Mutational analysis of a minibinder against 5-carboxymethyl-2-hydroxymuconate isomerase

The target is 5-carboxymethyl-2-hydroxymuconate isomerase from Endozoicomonas.

Target sequence: MPHCIIEYSADIEQKYSIKELVSGIHQGALESGLFRAEDIKSRAFPCEYFQTAAPDQSFVHVTVRIMKGRTPAQKKGLSQKVLSAAEQIIPDVNILTVEILDIDTDSYSKRVVRKQCE

Starting binder sequence: QYPFLDPSLSPEERAEAILNFIADEYEDKFNDSSPEQLQAALEEGEKVFAVFQKDLEQYPADDEATAREQEEAMREFREYIESLRRKLAAQ

Predicted starting complex, target first:
């Protein structure tokens, strides 16, 4: 953990690099100071079919899933940091939201394969 | 070893150090510890919690925001100890 999951209205691809959006949000999570760099994973999914209040109203929604053990103040700071990082990349997207979710830490499983020598 | 027991830390730094310690325990050790390691972590955690609680009583924060953060850190540490108890009981 954490996992940064980006859902976006697909129309924004016409103006913005999704690769830069993923990198910017990843960097925002890193710069929060809450996580080790090796633990952050980030990805984006286009919403090909979407409806908003207006035909041209675009959106990006970021879900950051984390282990339990963070305070409400830390989660609020994280969401604000991620939102600020995304704003730098996508200033004209109409609606940008960030949500911090605790996972069920007791059922979490992780496996890492490390390759050192070649 | 508990970096948040460093006597040179400010109260704010200590609360942050506790939260970072808990995060690393959940990430790396919580799901991979043996019953013996869980028992040792629980016993040490209870001792450390008592020390930290006494420290906060002797050196109360000067403002409500700092006091709130310290109380939240204590709540998260108590939850960590309870999580260790639940995991050990499931053995």
């Amino acid at each position: 953990m954490p996992h940064c999951i980006i859902e976006y209205s697909a129309d924004i691809e016409q103006k913005y690099s999704i690769k830069e959006l993923v990198s910017g949000i990843h960097q925002g999570a890193l710069e929060s100071g809450l996580f080790r760099a090796e633990d952050i994973k980030s990805r984006a999914f286009p919403c090909e079919y979407f409806q908003t209040a207006a035909p041209d109203q675009s959106f990006v929604h970021v879900t950051v899933r984390i282990m339990k053990g963070r305070t409400p103040a830390q989660k609020k700071g994280l969401s604000q940091k991620v939102l600020s990082a995304a704003e730098q990349i996508i200033p004209d997207v109409n609606i940008l939201t960030v949500e911090i979710l605790d996972i069920d830490t007791d059922s979490y499983s992780k496996r890492v394969v490390r390759k050192q020598c070649e | 070893q508990y970096p948040f027991l460093d006597p040179s830390l400010s109260p704010e730094e200590r609360a942050e150090a506790i939260l970072n310690f808990i995060a690393d325990e959940y990430e790396d050790k919580f799901n991979d510890s043996s019953p013996e390691q869980l028992q040792a972590a629980l016993e040490e955690g209870e001792k450390v919690f008592a020390v930290f609680q006494k420290d906060l009583e002797q050196y109360p924060a000067d403002d409500e925001a700092t006091a709130r953060e310290q109380e939240e850190a204590m709540r998260e540490f108590r939850e960590y100890i309870e999580s260790l108890r639940r995991k050990l009981a499931a053995q």

All structures and binding effects described here come from computation, not from experiment.

Step 1 introduces D24N into the starting design, the first incumbent, and predicted binding is greatly reduced. Asp24, on binder helix 1, only grazes target Arg36, and the variant cannot be placed reliably on the target. Losing a negative charge near that arginine may matter, but so slight a contact does not explain the size of the effect.

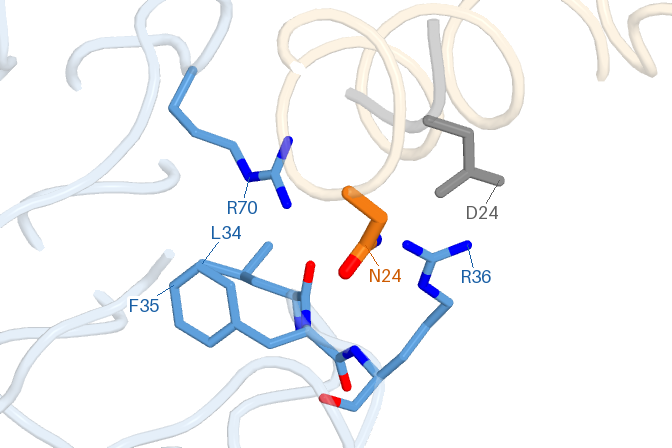
D24N overlaid on the earlier pose, with the old side chain in gray, the new one in orange and target Leu34, Phe35, Arg36 and Arg70 in blue. Dashes in these pictures mark polar contacts in a single prediction; some don't hold up in repeat predictions, and the text doesn't count them.

In step 2, Y26F+E27V+F30W is predicted to impair binding severely. In the incumbent, Tyr26 rests against target Lys68, Gly69 and Thr105, Glu27 forms a salt bridge with target Lys110, and Phe30 lies against target Asp106. The variant has no dependable binding pose, and the damage cannot be assigned to any one mutation.

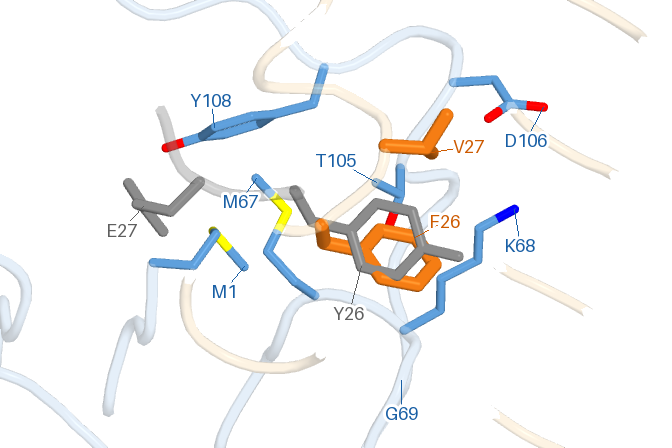
E27V and Y26F overlaid on the earlier pose, near target Met67, Lys68, Thr105 and Tyr108.

The step 3 variant, L19S, is predicted to bind much more tightly. Leu19 on binder helix 1 leans on target Thr71 and Gln74, whereas serine hydrogen-bonds to the target's Gln74 and Gly69 backbone and touches its Arg70. Binder Glu16 and Asn20 also gain contact with target Leu34. A small hydroxyl side chain probably suits this polar patch and lets the helix settle. L19S is carried forward.

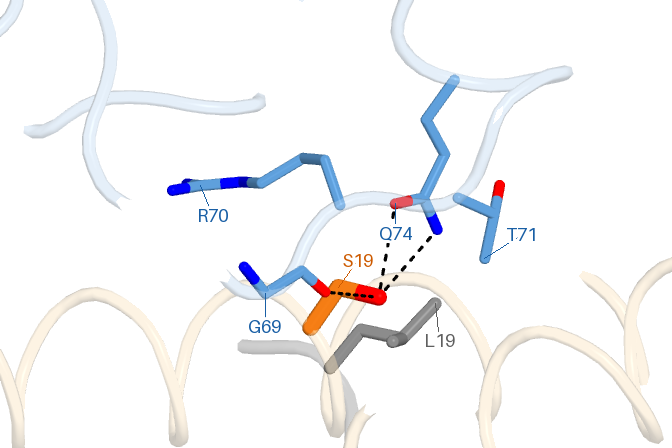
L19S with target Gly69, Arg70, Thr71 and Gln74.

F30K, in step 4, is predicted to be highly damaging. Phe30, in the binder loop after helix 1, packs against target Asp106, while lysine hardly reaches it. Binder Asn31 also loses its hydrogen bond to the target Thr105 backbone. No salt bridge appears despite the opposite charges, suggesting that a ring serves better here than a flexible cation.

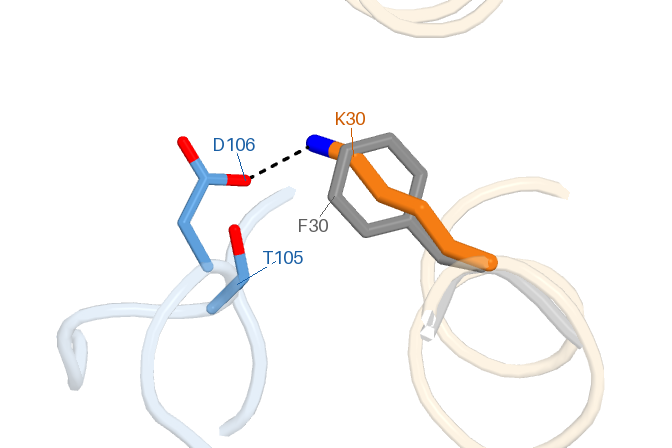
F30K beside target Thr105 and Asp106.

Step 5 applies A17L+F30Y+A73V+E76N, and predicted binding is improved. Binder Tyr30 keeps a ring against target Asp106, adds a hydrogen bond to it and reaches target Thr105. On helix 3, Asn76 hydrogen-bonds to the target Arg70 backbone, where glutamate only packed against target Gly69 and Arg70. Before and after, binder position 17 has no stable contact and position 73 merely brushes target Thr71. The new hydrogen bonds are plausible contributors, although no mutation is isolated. All four enter the incumbent.

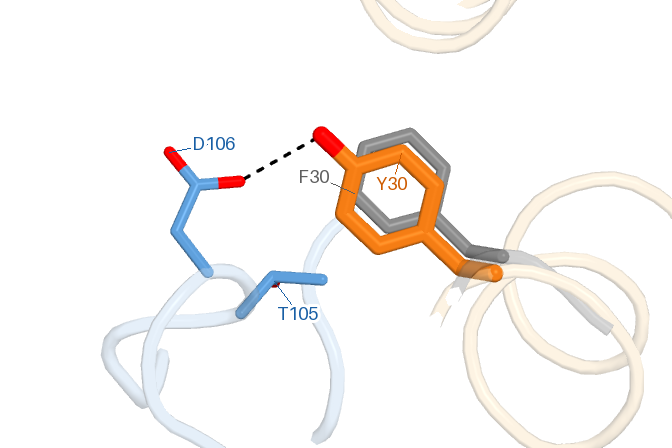
F30Y beside target Thr105 and Asp106.

With N76R in step 6, the binder is predicted to bind far more weakly. Arginine retains the hydrogen bond to the target Arg70 backbone and adds packing against target Arg70 and Thr71, but binder Ser19, Ala23 and Tyr30 each lose contacts. The long side chain may be accommodated at the expense of the fit elsewhere.

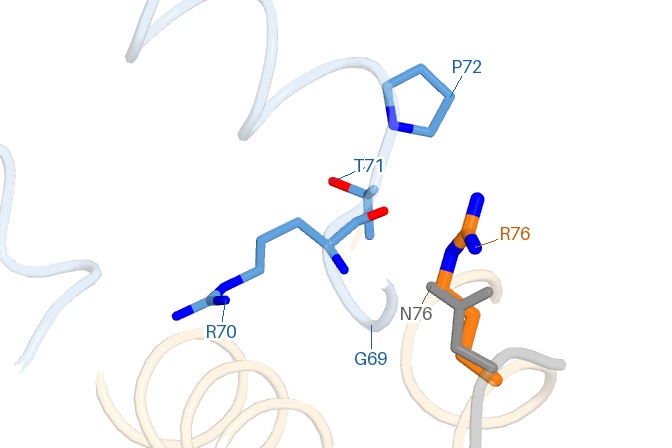
N76R with target Gly69, Arg70, Thr71 and Pro72.

Step 7 tries N76H, which is predicted to impair binding strongly. Histidine lies against target Gly69 but lacks asparagine's backbone hydrogen bond, and binder Ala23 parts from target Arg70. Together with the arginine result, this suggests that the site prefers a compact side chain able to bond to the target backbone. Asn76 stays.

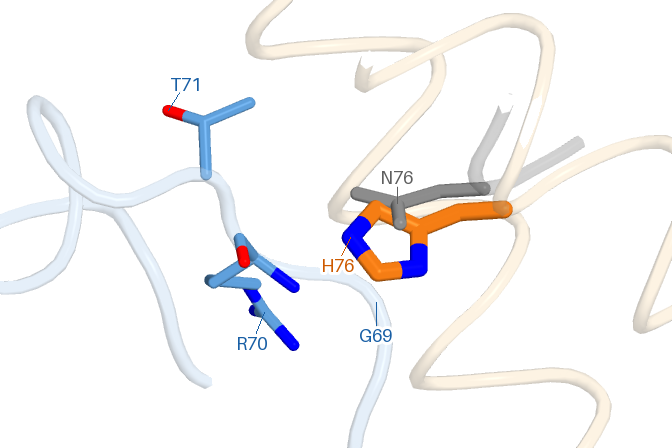
N76H with target Gly69, Arg70 and Thr71.

In step 8, N20E sharply reduces predicted binding. Asn20 on binder helix 1 hydrogen-bonds to the target's Gly33 backbone and Arg70 and rests on its Leu34. Glutamate gives up all of this for a marginal contact with target Arg36. It is longer and cannot donate a hydrogen bond, either of which could explain the loss.

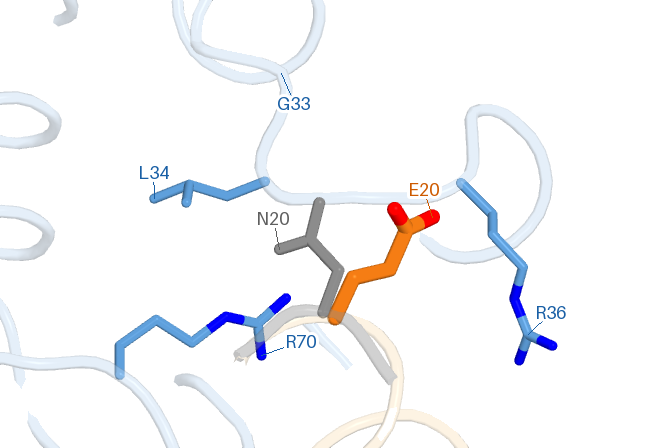
N20E among target Gly33, Leu34, Arg36 and Arg70.

Step 9, N20D+D24Q+D28Q, is predicted to be very damaging. It replaces the bonding amide of binder Asn20 and neutralizes Asp24 and Asp28, both salt-bridged to target Arg36 in the incumbent. No reliable complex emerges, so the new contacts are unknown and the mutations' separate effects are unresolved.

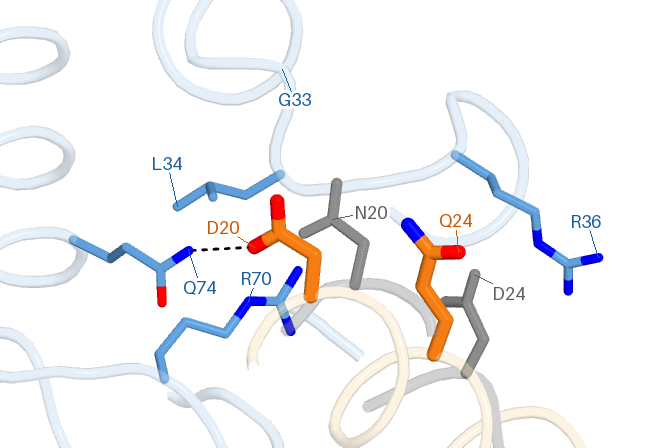
N20D and D24Q with target Gly33, Leu34, Arg36 and Arg70.

Step 10 makes D28A alone, and predicted binding is greatly reduced. The salt bridge from binder helix 1 to target Arg36 at this position disappears, and alanine finds no lasting partner. Binder Asp24 also stops packing against that arginine, and Asn20 loses its bond to the target Gly33 backbone. A polar contact here may help anchor the helix.

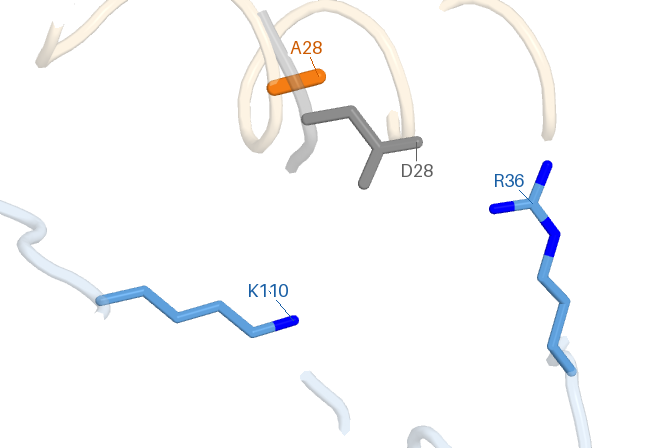
D28A with target Arg36 and Lys110.

The step 11 variant, E16K+E27R+N31D, is predicted to bind much more weakly. Binder Glu27 pairs with target Lys110 and hydrogen-bonds to the target's Tyr108 and Met1 backbone. Arginine instead pairs with target Asp39, but sits near the target's positive Arg36 and Lys110. Binder Asp31 loses the bonds that asparagine makes to the backbone of target Thr105 and Tyr108, while Lys16 trades contact with target Leu34 for a bond to the target Ser32 backbone. Repulsion and lost hydrogen bonds may both contribute.

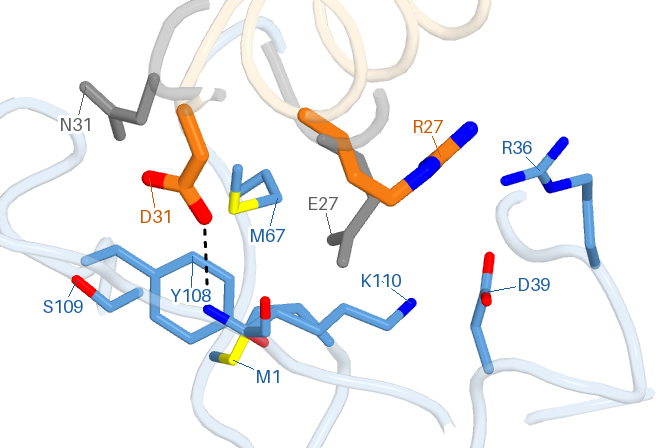
E27R and N31D with target Met1, Arg36, Asp39, Tyr108 and Lys110.

Y26E, in step 12, is predicted to impair binding greatly. Tyr26 on binder helix 1 covers target Met67, Lys68 and Thr105, whereas glutamate scarcely touches this surface and forms no salt bridge with the lysine. Binder Ala23 and Glu27 also lose contact with target Met67. The broad ring seems to supply packing that a carboxylate cannot.

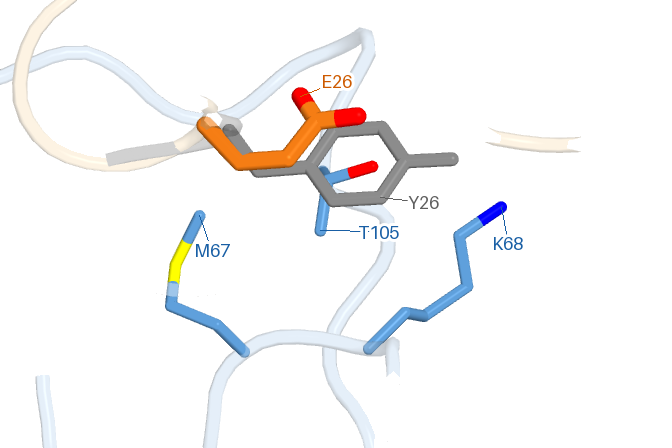
Y26E facing target Met67, Lys68 and Thr105.

Step 13 combines A23S+D24H+E27S+N31L, with a large reduction in predicted binding. Binder Ser23 gains hydrogen bonds to the target's Arg70 and Lys68 backbone. However, His24 lacks the salt bridge to target Arg36, Ser27 lacks glutamate's network around target Lys110, and Leu31 touches target Tyr108 without asparagine's backbone bonds. These losses probably outweigh the gain, though their shares are unknown.

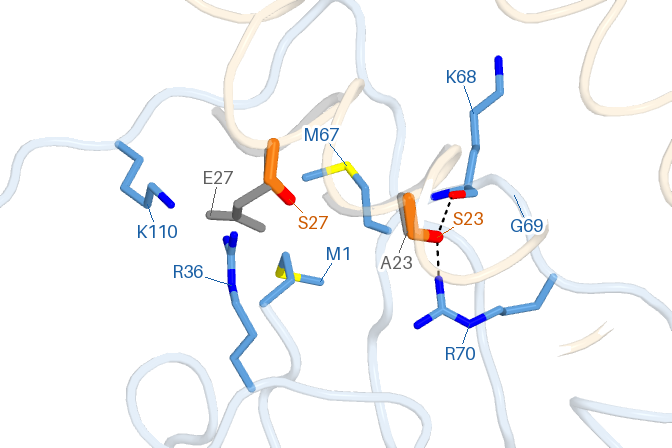
E27S and A23S with target Met67, Lys68, Arg70 and Lys110.

In step 14, G45N+E72D+S83D is predicted to be advantageous. On binder helix 3, Ser83 has no stable contact, but aspartate forms a salt bridge with target Lys68, and binder Glu79 regains its own bridge to that lysine. Asp72 meets target Thr71 and Pro72 as glutamate did, and position 45 on helix 2 remains without a steady partner. Charge pairing is the likeliest explanation, although S83D is not tested alone. This variant becomes the incumbent.

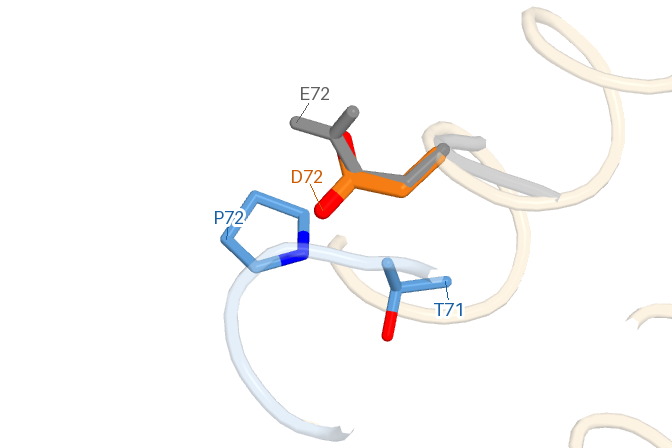
E72D against target Thr71 and Pro72.

Step 15 introduces D28N, and predicted binding is essentially unchanged. The binder exchanges a salt bridge with target Arg36 for a hydrogen bond to target Lys110. Set beside the alanine result in an earlier incumbent, this suggests that position 28 needs a polar partner more than a charge. The incumbent keeps Asp28.

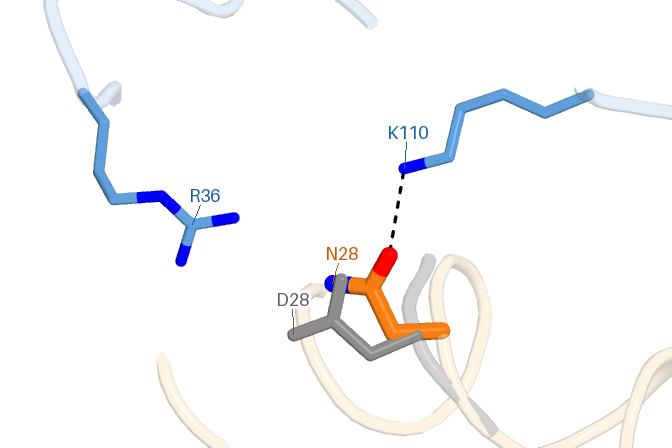
D28N with target Arg36 and Lys110.

The step 16 variant, E16F+D28N+Y30F+E69D, is predicted to bind more weakly. Binder Phe16 extends the contact with target Leu34 to the adjacent Gly33, and Asn28 again bonds to target Lys110. Phe30 loses tyrosine's hydrogen bond to target Asp106 and most of its packing, while Asp69 on helix 3 still bonds to target Thr71 but no longer packs against it. Since D28N alone is predicted to be tolerated, the other mutations are the likelier causes.

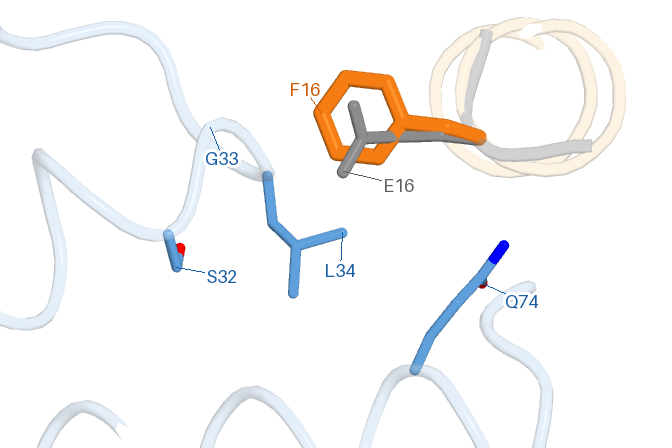
E16F near target Ser32, Gly33, Leu34 and Gln74.

In step 17, E16Q+S19Q+Y30F+D72E is predicted to be strongly damaging. Binder Gln16 and Gln19 bond to the target backbone at Gly33 and Gly69, respectively, and Glu72 keeps aspartate's contacts. However, hydrogen bonds to target Gln74 from binder position 19 and the Ala15 backbone disappear, as do those from position 30 to target Asp106 and from Asn76 to target Arg70. Added bulk at 19 and the missing hydroxyl at 30 are possible causes, neither of them isolated.

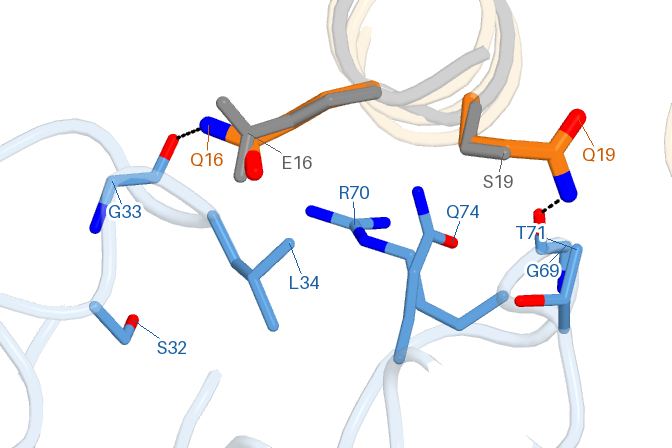
S19Q and E16Q with target Gly33, Leu34, Gly69, Thr71 and Gln74.

The best design is the step 14 variant, which carries A17L+L19S+F30Y+G45N+E72D+A73V+E76N+S83D. Its interface is modelled with confidence, and it is predicted to bind far more tightly than the starting design.

Final binder sequence: QYPFLDPSLSPEERAELISNFIADEYEDKYNDSSPEQLQAALEENEKVFAVFQKDLEQYPADDEATAREQEDVMRNFREYIEDLRRKLAAQ

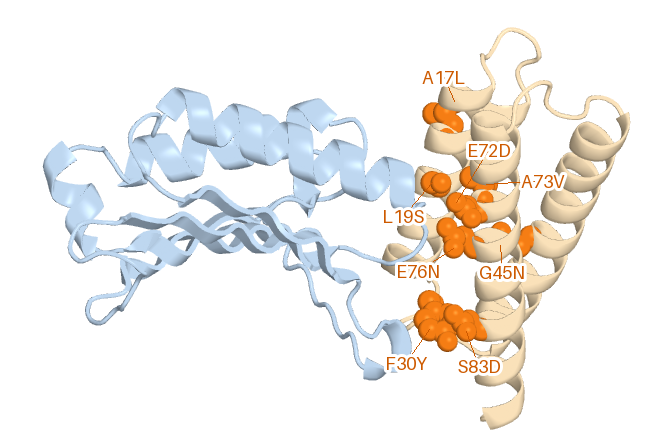
The final complex, with the target in pale blue, the binder in pale orange and side chains that differ from the start as orange spheres.

The predictions favor a largely polar interface carried by binder helix 1, the following loop and helix 3. Compact hydrogen-bonding residues suit the target's loops and their edges: serine at binder position 19 beside target Gln74, and asparagines at 20, 31 and 76 bonding to the target backbone. Aromatic rings are favored at 26, over target Met67 and Lys68, and at 30, where tyrosine also bonds to target Asp106. Acidic residues match the target's positive charges, with binder positions 24 and 28 facing target Arg36, 27 facing target Lys110, and 79 and 83 facing target Lys68, although asparagine is tolerated at 28. Support for positions 27, 31 and 83 comes from combined mutations, and for 79 from contacts alone.

The predictions argue against leucine at 19, glutamate at 20, neutralizing 24, alanine at 28, charged replacements for the rings at 26 and 30, and bulky residues at 76. A new local contact is not enough to improve predicted binding, as several variants gain one while losing hydrogen bonds and packing elsewhere.